Mutating a minibinder against a Thermus VapC45 protein

The target is a VapC45 PIN-like domain-containing protein from Thermus, possibly a single domain of it. The site is a surface of helices and loops, where exposed hydrophobic side chains lie among lysines and arginines.

Target sequence: MSPVFFCDRNLGKGFGQKLRELGLAVELHDDHFAPDVSDEDLLRVVASRGWVVLTLDKRMRYRQEEKAAILRYRAGVILFPFPKNPQKGWLLVLASEFYQAQPQVQDFLQKTPPPFVARLRVDQSKSGRKRYRMEAIPLR

Starting binder, 71 residues: GYENLSEEQRAELAQLRRNLSDQKGYVKALKVIIAANEESESQMAFQKRELAEKKAEAVETKRQIKELLAQ

Computed backbone of the complex, before any changes:
Amino acid sequence: MSPVFFCDRNLGKGFGQKLRELGLAVELHDDHFAPDVSDEDLLRVVASRGWVVLTLDKRMRYRQEEKAAILRYRAGVILFPFPKNPQKGWLLVLASEFYQAQPQVQDFLQKTPPPFVARLRVDQSKSGRKRYRMEAIPLR
Amino acid sequence: GYENLSEEQRAELAQLRRNLSDQKGYVKALKVIIAANEESESQMAFQKRELAEKKAEAVETKRQIKELLAQ
Repeated sequence: MSPVFFCDRNLGKGFGQKLRELGLAVELHDDHFAPDVSDEDLLRVVASRGWVVLTLDKRMRYRQEEKAAILRYRAGVILFPFPKNPQKGWLLVLASEFYQAQPQVQDFLQKTPPPFVARLRVDQSKSGRKRYRMEAIPLR
Repeated sequence: GYENLSEEQRAELAQLRRNLSDQKGYVKALKVIIAANEESESQMAFQKRELAEKKAEAVETKRQIKELLAQ
């Protein structure tokens, strides 16, 4: 069964639209929620639909409350790093990298049912080729 | 300074520095998105609010570091 990815608002509309163009099943924040939806209500709804949340890695390192909500609602969350030296279009590059990482993402999802939080890692080999892996983050 | 901090205070300092590094990184990333001006007005407004909030968080984190090191 193909996963459905839900793009959090901080990724913007262009990110999710790029993924749709590449053939992924994607849901966008603004199609489902008003701007003032609470984080808790959003997570509960998205998790109940079995959608995997895509978001930037800006919060999960700092807050136990967010980890607790992920556990409570049995949510699946994939975190994307932001670049150290961001260039114009870095979100669209990230979308392309996520698409290229789909074999690793699909393998992770098959082996790891919700709840989870995982970070997409992009490593470069000595030859400069990109390698992708999923790094699970402890919830407890 | 640093040499005057307890082990617990040194751990607090390390955490504050990690927070500041992450806050600065996100600020840089948001500025690039905003400057590109390729999202809807609603999305750009959201990103500008996020930028302002993260800048304010960074200012407070810097203040806490300075206060801790002034002991």

All structures and changes in binding described here come from computation, and none from laboratory measurement.

The binder's helix 1 lays Y26 against target L56, K58 and F82, while A29, V32 and I33 gather around target W90. Helix 2 brings Q43 and F46 to target R9. Each design is made from, and compared with, the best so far, called the reference. Initially this is the starting binder.

The first design combines G25→Y, Y26→H, I33→K and E50→K, and its predicted affinity falls far below the reference. It cannot be placed reliably on the target, so only the old contacts offer clues. I33 lay against target W90 and L91, a poor setting for a charge, and E50 formed a salt bridge with target K58, which a lysine would repel. Any of the mutations could be responsible.

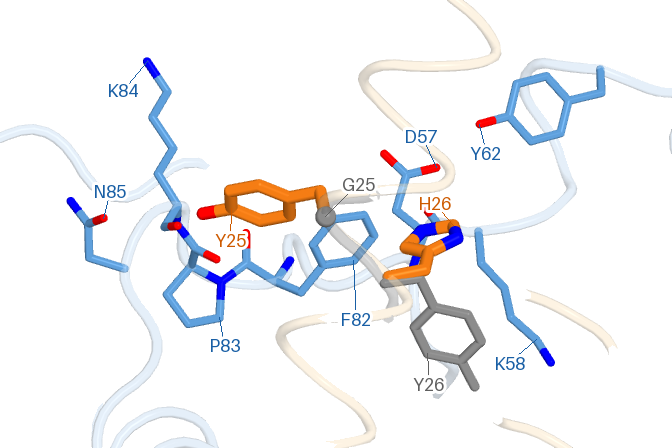
Y26→H and G25→Y, laid onto the reference pose near target K58 and F82, with old side chains gray, new ones orange and target residues blue. The close-ups each come from a single predicted structure, whose polar contacts are dashed; the description keeps to bonds found in a majority of the models.

Introduce A29→F and the result is a decline in predicted binding. The alanine rested on target W90 and hydrogen-bonded to it through the backbone. Phenylalanine reaches target L56, F82, W90 and L91, but binder V32 loses W90, and I33 loses both W90 and L91. The ring seems to gain its contacts by displacing its neighbors.

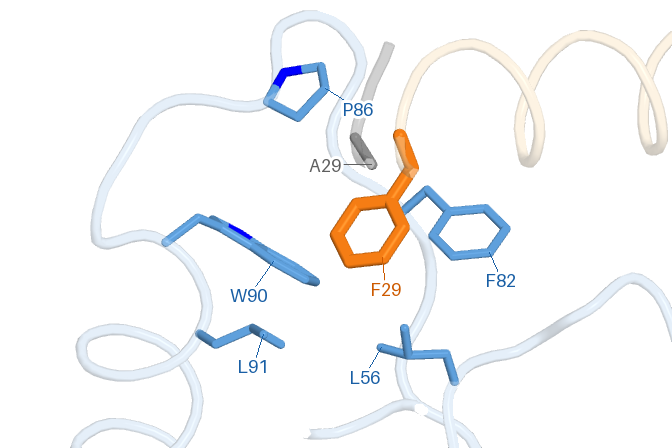
A29→F among target L56, F82, W90 and L91.

If N19→M, I33→K, E38→F and E50→D are made, the binder is expected to bind far worse. No dependable complex emerges. N19 and E38 had little or no hold on the target, so suspicion falls on the charge at hydrophobic position 33 and the shorter acid facing target K58, though neither is tested alone.

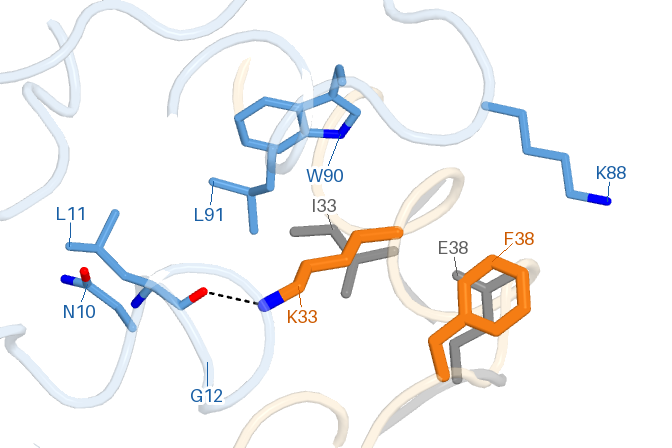
I33→K and E38→F with target K88, W90 and L91.

With Q23→I, I33→Y, E39→L and F46→Q, computed affinity is greatly diminished, and the binder's position becomes uncertain. The mutations enlarge the side chain beside target W90, remove the loop glutamate that hydrogen-bonded to the backbone of target K13, and take a ring away from target R9 and N10. Their effects cannot be separated.

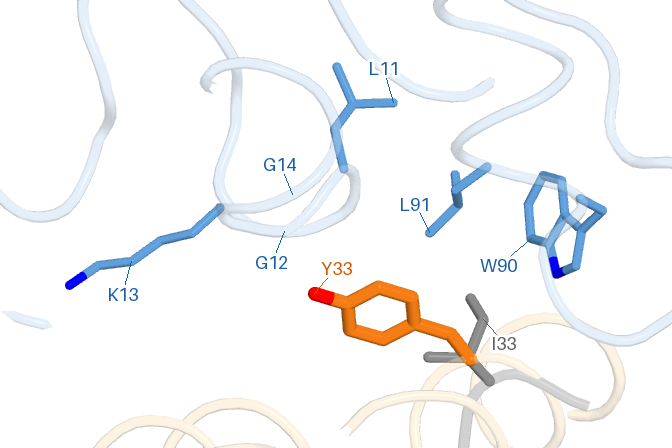
I33→Y near target W90 and L91.

Introducing E39→Y alone brings a steep decline in predicted binding, with no trustworthy bound arrangement. The glutamate sat against target G12 while bonding to the K13 backbone. A bulky ring is probably a poor substitute for a carboxylate so close to the target's main chain.

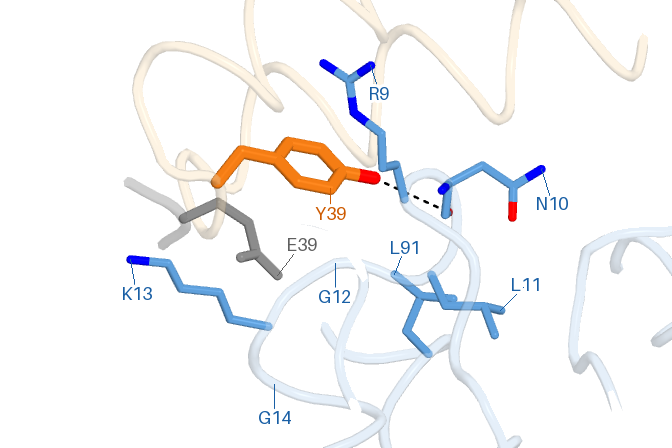
E39→Y beside target G12 and K13.

If S6→T and Q43→M are made, the binder is predicted to bind about equally well. Loop position 6 has no lasting target contact in either form. At 43, methionine gives up the hydrogen bond to the backbone of target R9 but lies against R9 and G12, and binder A29 gains target P86. Packing may offset the lost bond. Neither mutation is kept.

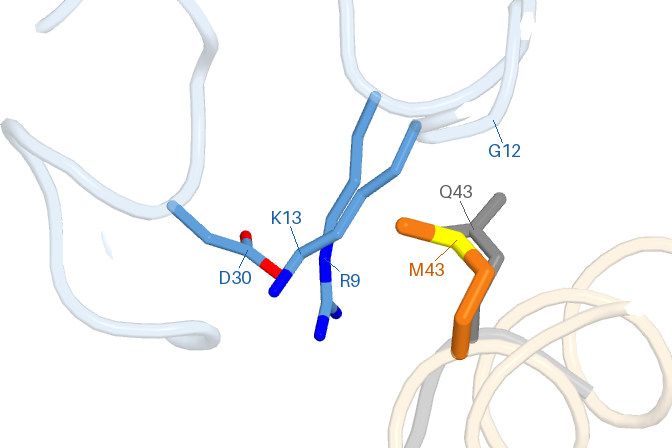
Q43→M beside target R9 and G12.

For E38→S with E39→S, modelled affinity is lower than the reference. E38 only grazed target K88, whereas E39 held G12 and K13, and neither serine engages the target. Binder A36 also leaves target K88, and Q43 leaves G12, which suggests that the region around the loop loosens.

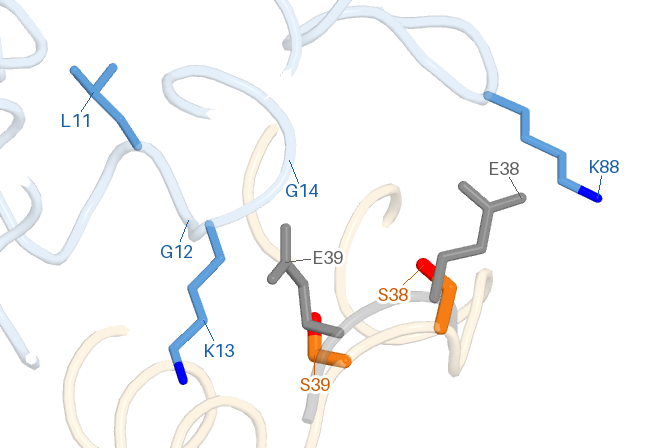
E39→S and E38→S with target G12, K13 and K88.

Introduce Y26→W, K28→W, I33→V and F46→Y, and predicted binding drops sharply. All four positions touched the target, K28 at the loop residue P86. Three side chains grow while the one beside target W90 shrinks, which may spoil the fit, but there is no reliable complex to show how.

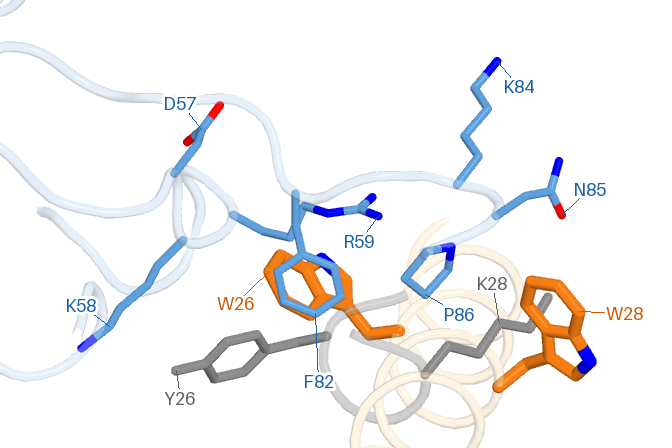
Y26→W and K28→W near target K58, F82 and P86.

If E39→V is made, the binder is expected to bind much worse, and its placement is unresolved. Valine's side chain cannot hydrogen-bond to the backbone of target K13. Taken with tyrosine and serine, it suggests that this reference prefers glutamate here and tolerates a small polar replacement better than a hydrophobic one.

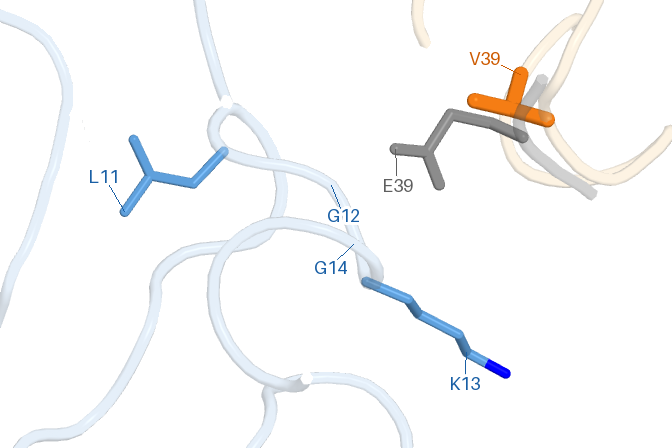
E39→V beside target G12 and K13.

With A52→V and K54→F, predicted affinity improves over the reference. Neither helix 2 position had a steady partner, and V52 still has none. F54, however, lies against target K58 and R59, whose long side chains offer a ring some nonpolar surface, and binder E53 gains a salt bridge to R59. The contacts point toward F54, although no design isolates it. Both mutations enter the reference.

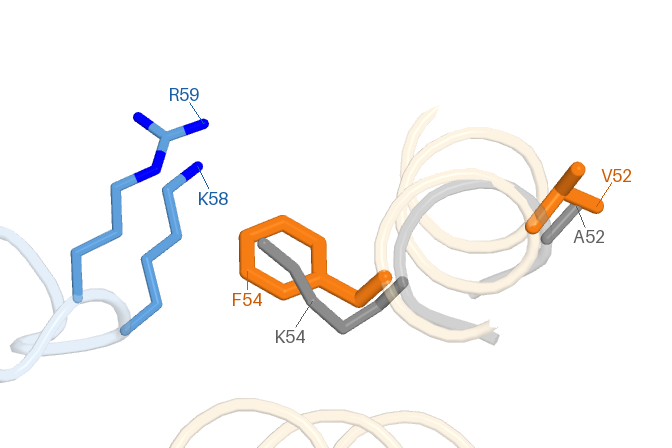
K54→F and A52→V with target K58 and R59.

Introducing A29→Q and E39→D gives a large decline in computed binding and leaves no well-defined complex. Glutamine puts a longer, polar group where alanine fitted against target P86 and W90, while aspartate may be too short to reach the backbone of target K13. Either could account for the loss.

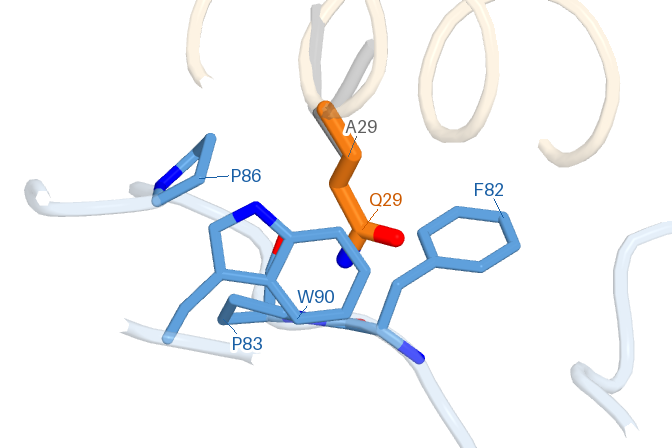
A29→Q, laid onto the reference pose near target P86 and W90.

If K28→Y and F46→L are made, the binder is predicted to bind far worse. Leucine keeps the contacts with target R9 and N10. Tyrosine merely brushes target K84 and N85, where lysine bonded to the K84 backbone and rested on P86. Binder A29 and V32 also lose target W90. The visible damage thus centers on helix 1, though L46 may contribute.

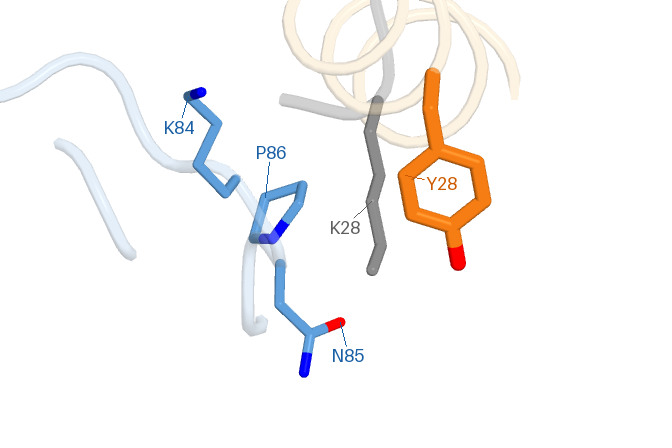
K28→Y beside target K84, N85 and P86.

For Q43→K with F46→M, expected affinity is again far below the reference, and the binder finds no convincing position. Both original residues met target R9, Q43 through a hydrogen bond to its backbone. Lysine may be repelled by that arginine, and methionine lacks the flat face that phenylalanine offered.

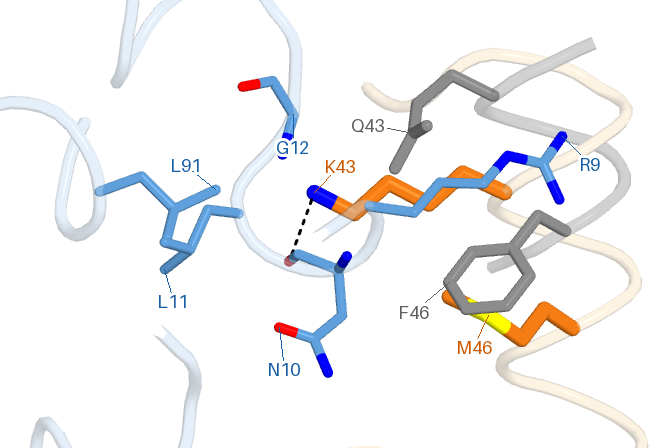
Q43→K and F46→M near target R9, N10 and G12.

Introduce R18→E and what follows is a large improvement in predicted binding. The arginine in helix 1 had no stable target contact, but glutamate forms salt bridges with target R61 and R119. Nearby, binder N19 gains a hydrogen bond to R61 and D22 a salt bridge to target K58. Reversing the charge plausibly lets this stretch approach a basic patch. Some contacts lapse, including that of binder E39 with target K13, so that bond appears dispensable here. This design becomes the reference.

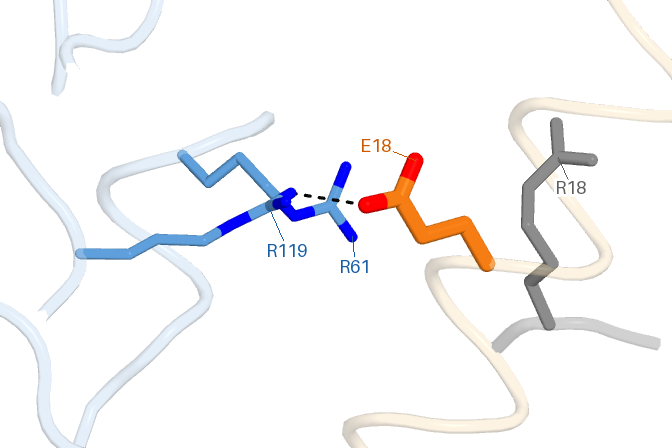
R18→E with target R61 and R119.

If Q47→R is made, the binder is expected to bind about as well as before. The glutamine in helix 2 scarcely reached target N10, whereas arginine rests on it and bonds to its backbone. Binder Q43 gains a hydrogen bond to target R9, but D22 loses its salt bridge to K58. The changes may cancel, and the reference stands.

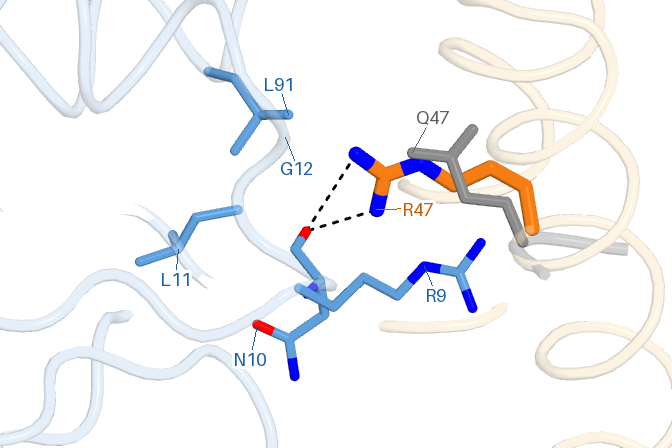
Q47→R beside target R9 and N10.

With Q15→E, E18→W, V27→I and Q47→R together, computed affinity rises above the reference. W18 gives up the salt bridges but lies against target R61 and I137, with a hydrogen bond from its backbone to R61. An indole suits both an arginine and a hydrophobic neighbor. Position 15 still only skims target R61 and Y62, position 27 has no steady partner, and R47 again engages target N10. Since Q47→R alone was neutral, the gain probably needs at least one of the others. All four are carried forward.

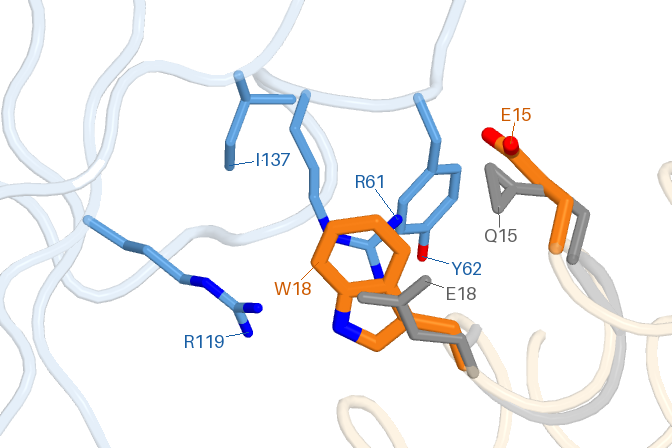
E18→W and Q15→E with target R61, Y62, R119 and I137.

Introducing K28→A and E57→N produces a steep fall in modelled binding. Alanine loses the bond to the backbone of target K84 and hardly reaches P86. In helix 2, E57 lay against target R59 and hydrogen-bonded to Y62, and the shorter, neutral asparagine does neither. Binder W18 and N19 also lose target R61, so the disturbance seems to spread beyond the mutated positions.

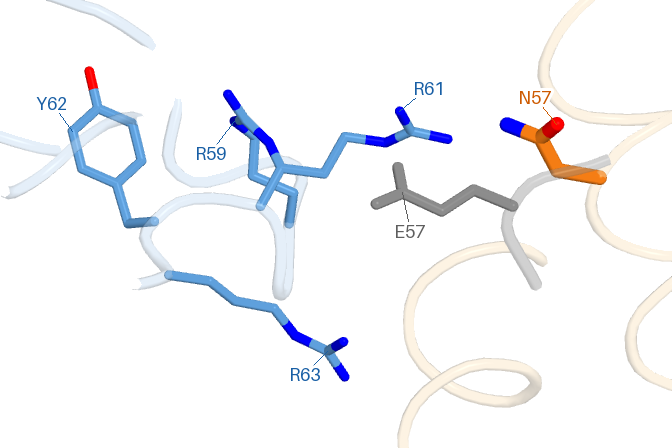
E57→N near target R59, R61 and Y62.

If W18→G and Y26→W are made, the binder is predicted to bind worse. Glycine has no side chain to cover target R61 and I137. W26 keeps target F82 and trades L56 for K58 and Y62, while binder D22 loses K58 and N19 loses R61. Gains elsewhere, including a salt bridge from binder E50 to K58, apparently do not compensate.

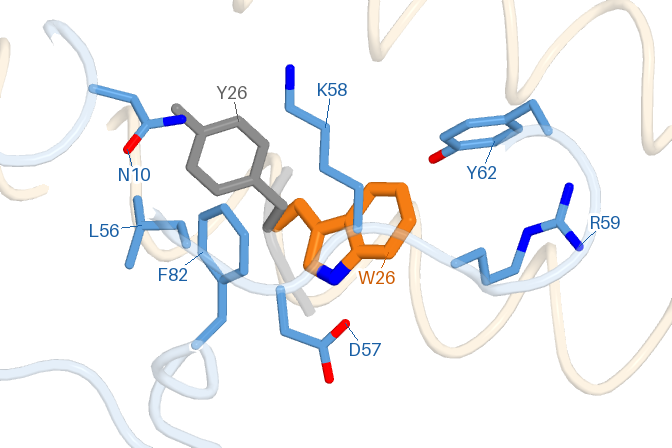
Y26→W among target L56, K58, Y62 and F82.

For E57→Y alone, predicted affinity is greatly reduced. Tyrosine meets target M60 in place of R59 and Y62, and binder W18 and N19 once more lose target R61. The same loss accompanied asparagine, which suggests that E57 helps seat both helices against this basic region.

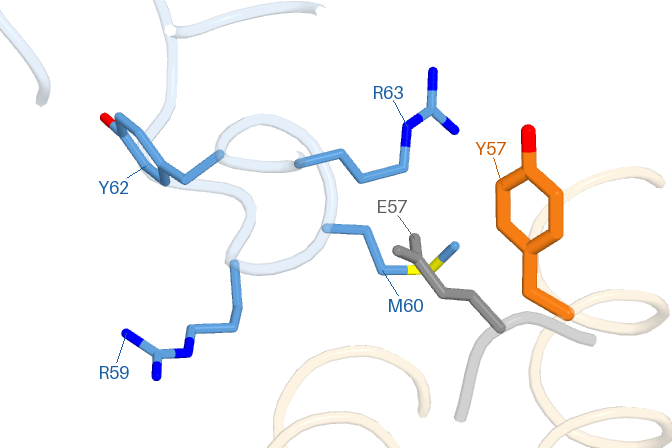
E57→Y near target R59, M60 and Y62.

The best design overall therefore carries Q15→E, R18→W, V27→I, Q47→R, A52→V and K54→F relative to the start. It is predicted to bind far better than the starting binder, and its interface is modelled with confidence.

Final binder: GYENLSEEQRAELAELRWNLSDQKGYIKALKVIIAANEESESQMAFRKRELVEFKAEAVETKRQIKELLAQ

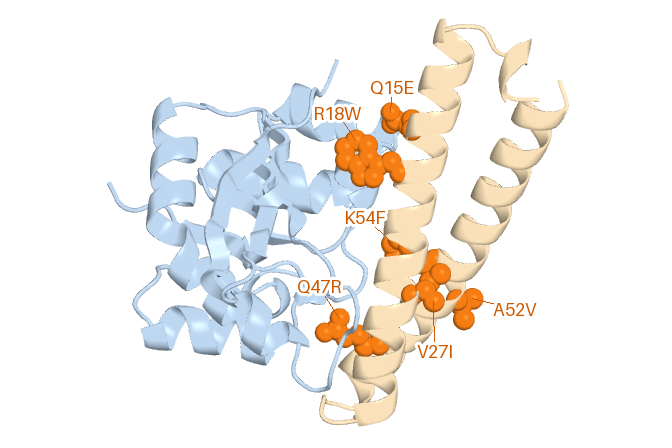
The final complex, with the target pale blue, the binder pale orange and side chains that differ from the start as orange spheres.

Against this target, the predictions favor a close hydrophobic fit around W90: a small alanine at binder position 29, with aliphatic V32 and I33 alongside. Binder Y26 covers target L56 and F82, and the long K28 reaches the backbone of target K84. At target R9 and N10, they favor keeping aromatic F46, with glutamine or methionine at 43 and glutamine or arginine at 47.

They also favor acids and rings facing target K58, R59 and R61. Binder D22, E53 and E57 supply the acids and F54 a ring, while position 18 does well with glutamate or, in the best combination, tryptophan. The predictions disfavor arginine at 18, bulk at 29, replacing E57, and hydrophobic residues at 39 while that loop holds the target backbone. Lysine at 33 or 43 also looks unfavorable, though that evidence comes only from combined mutations.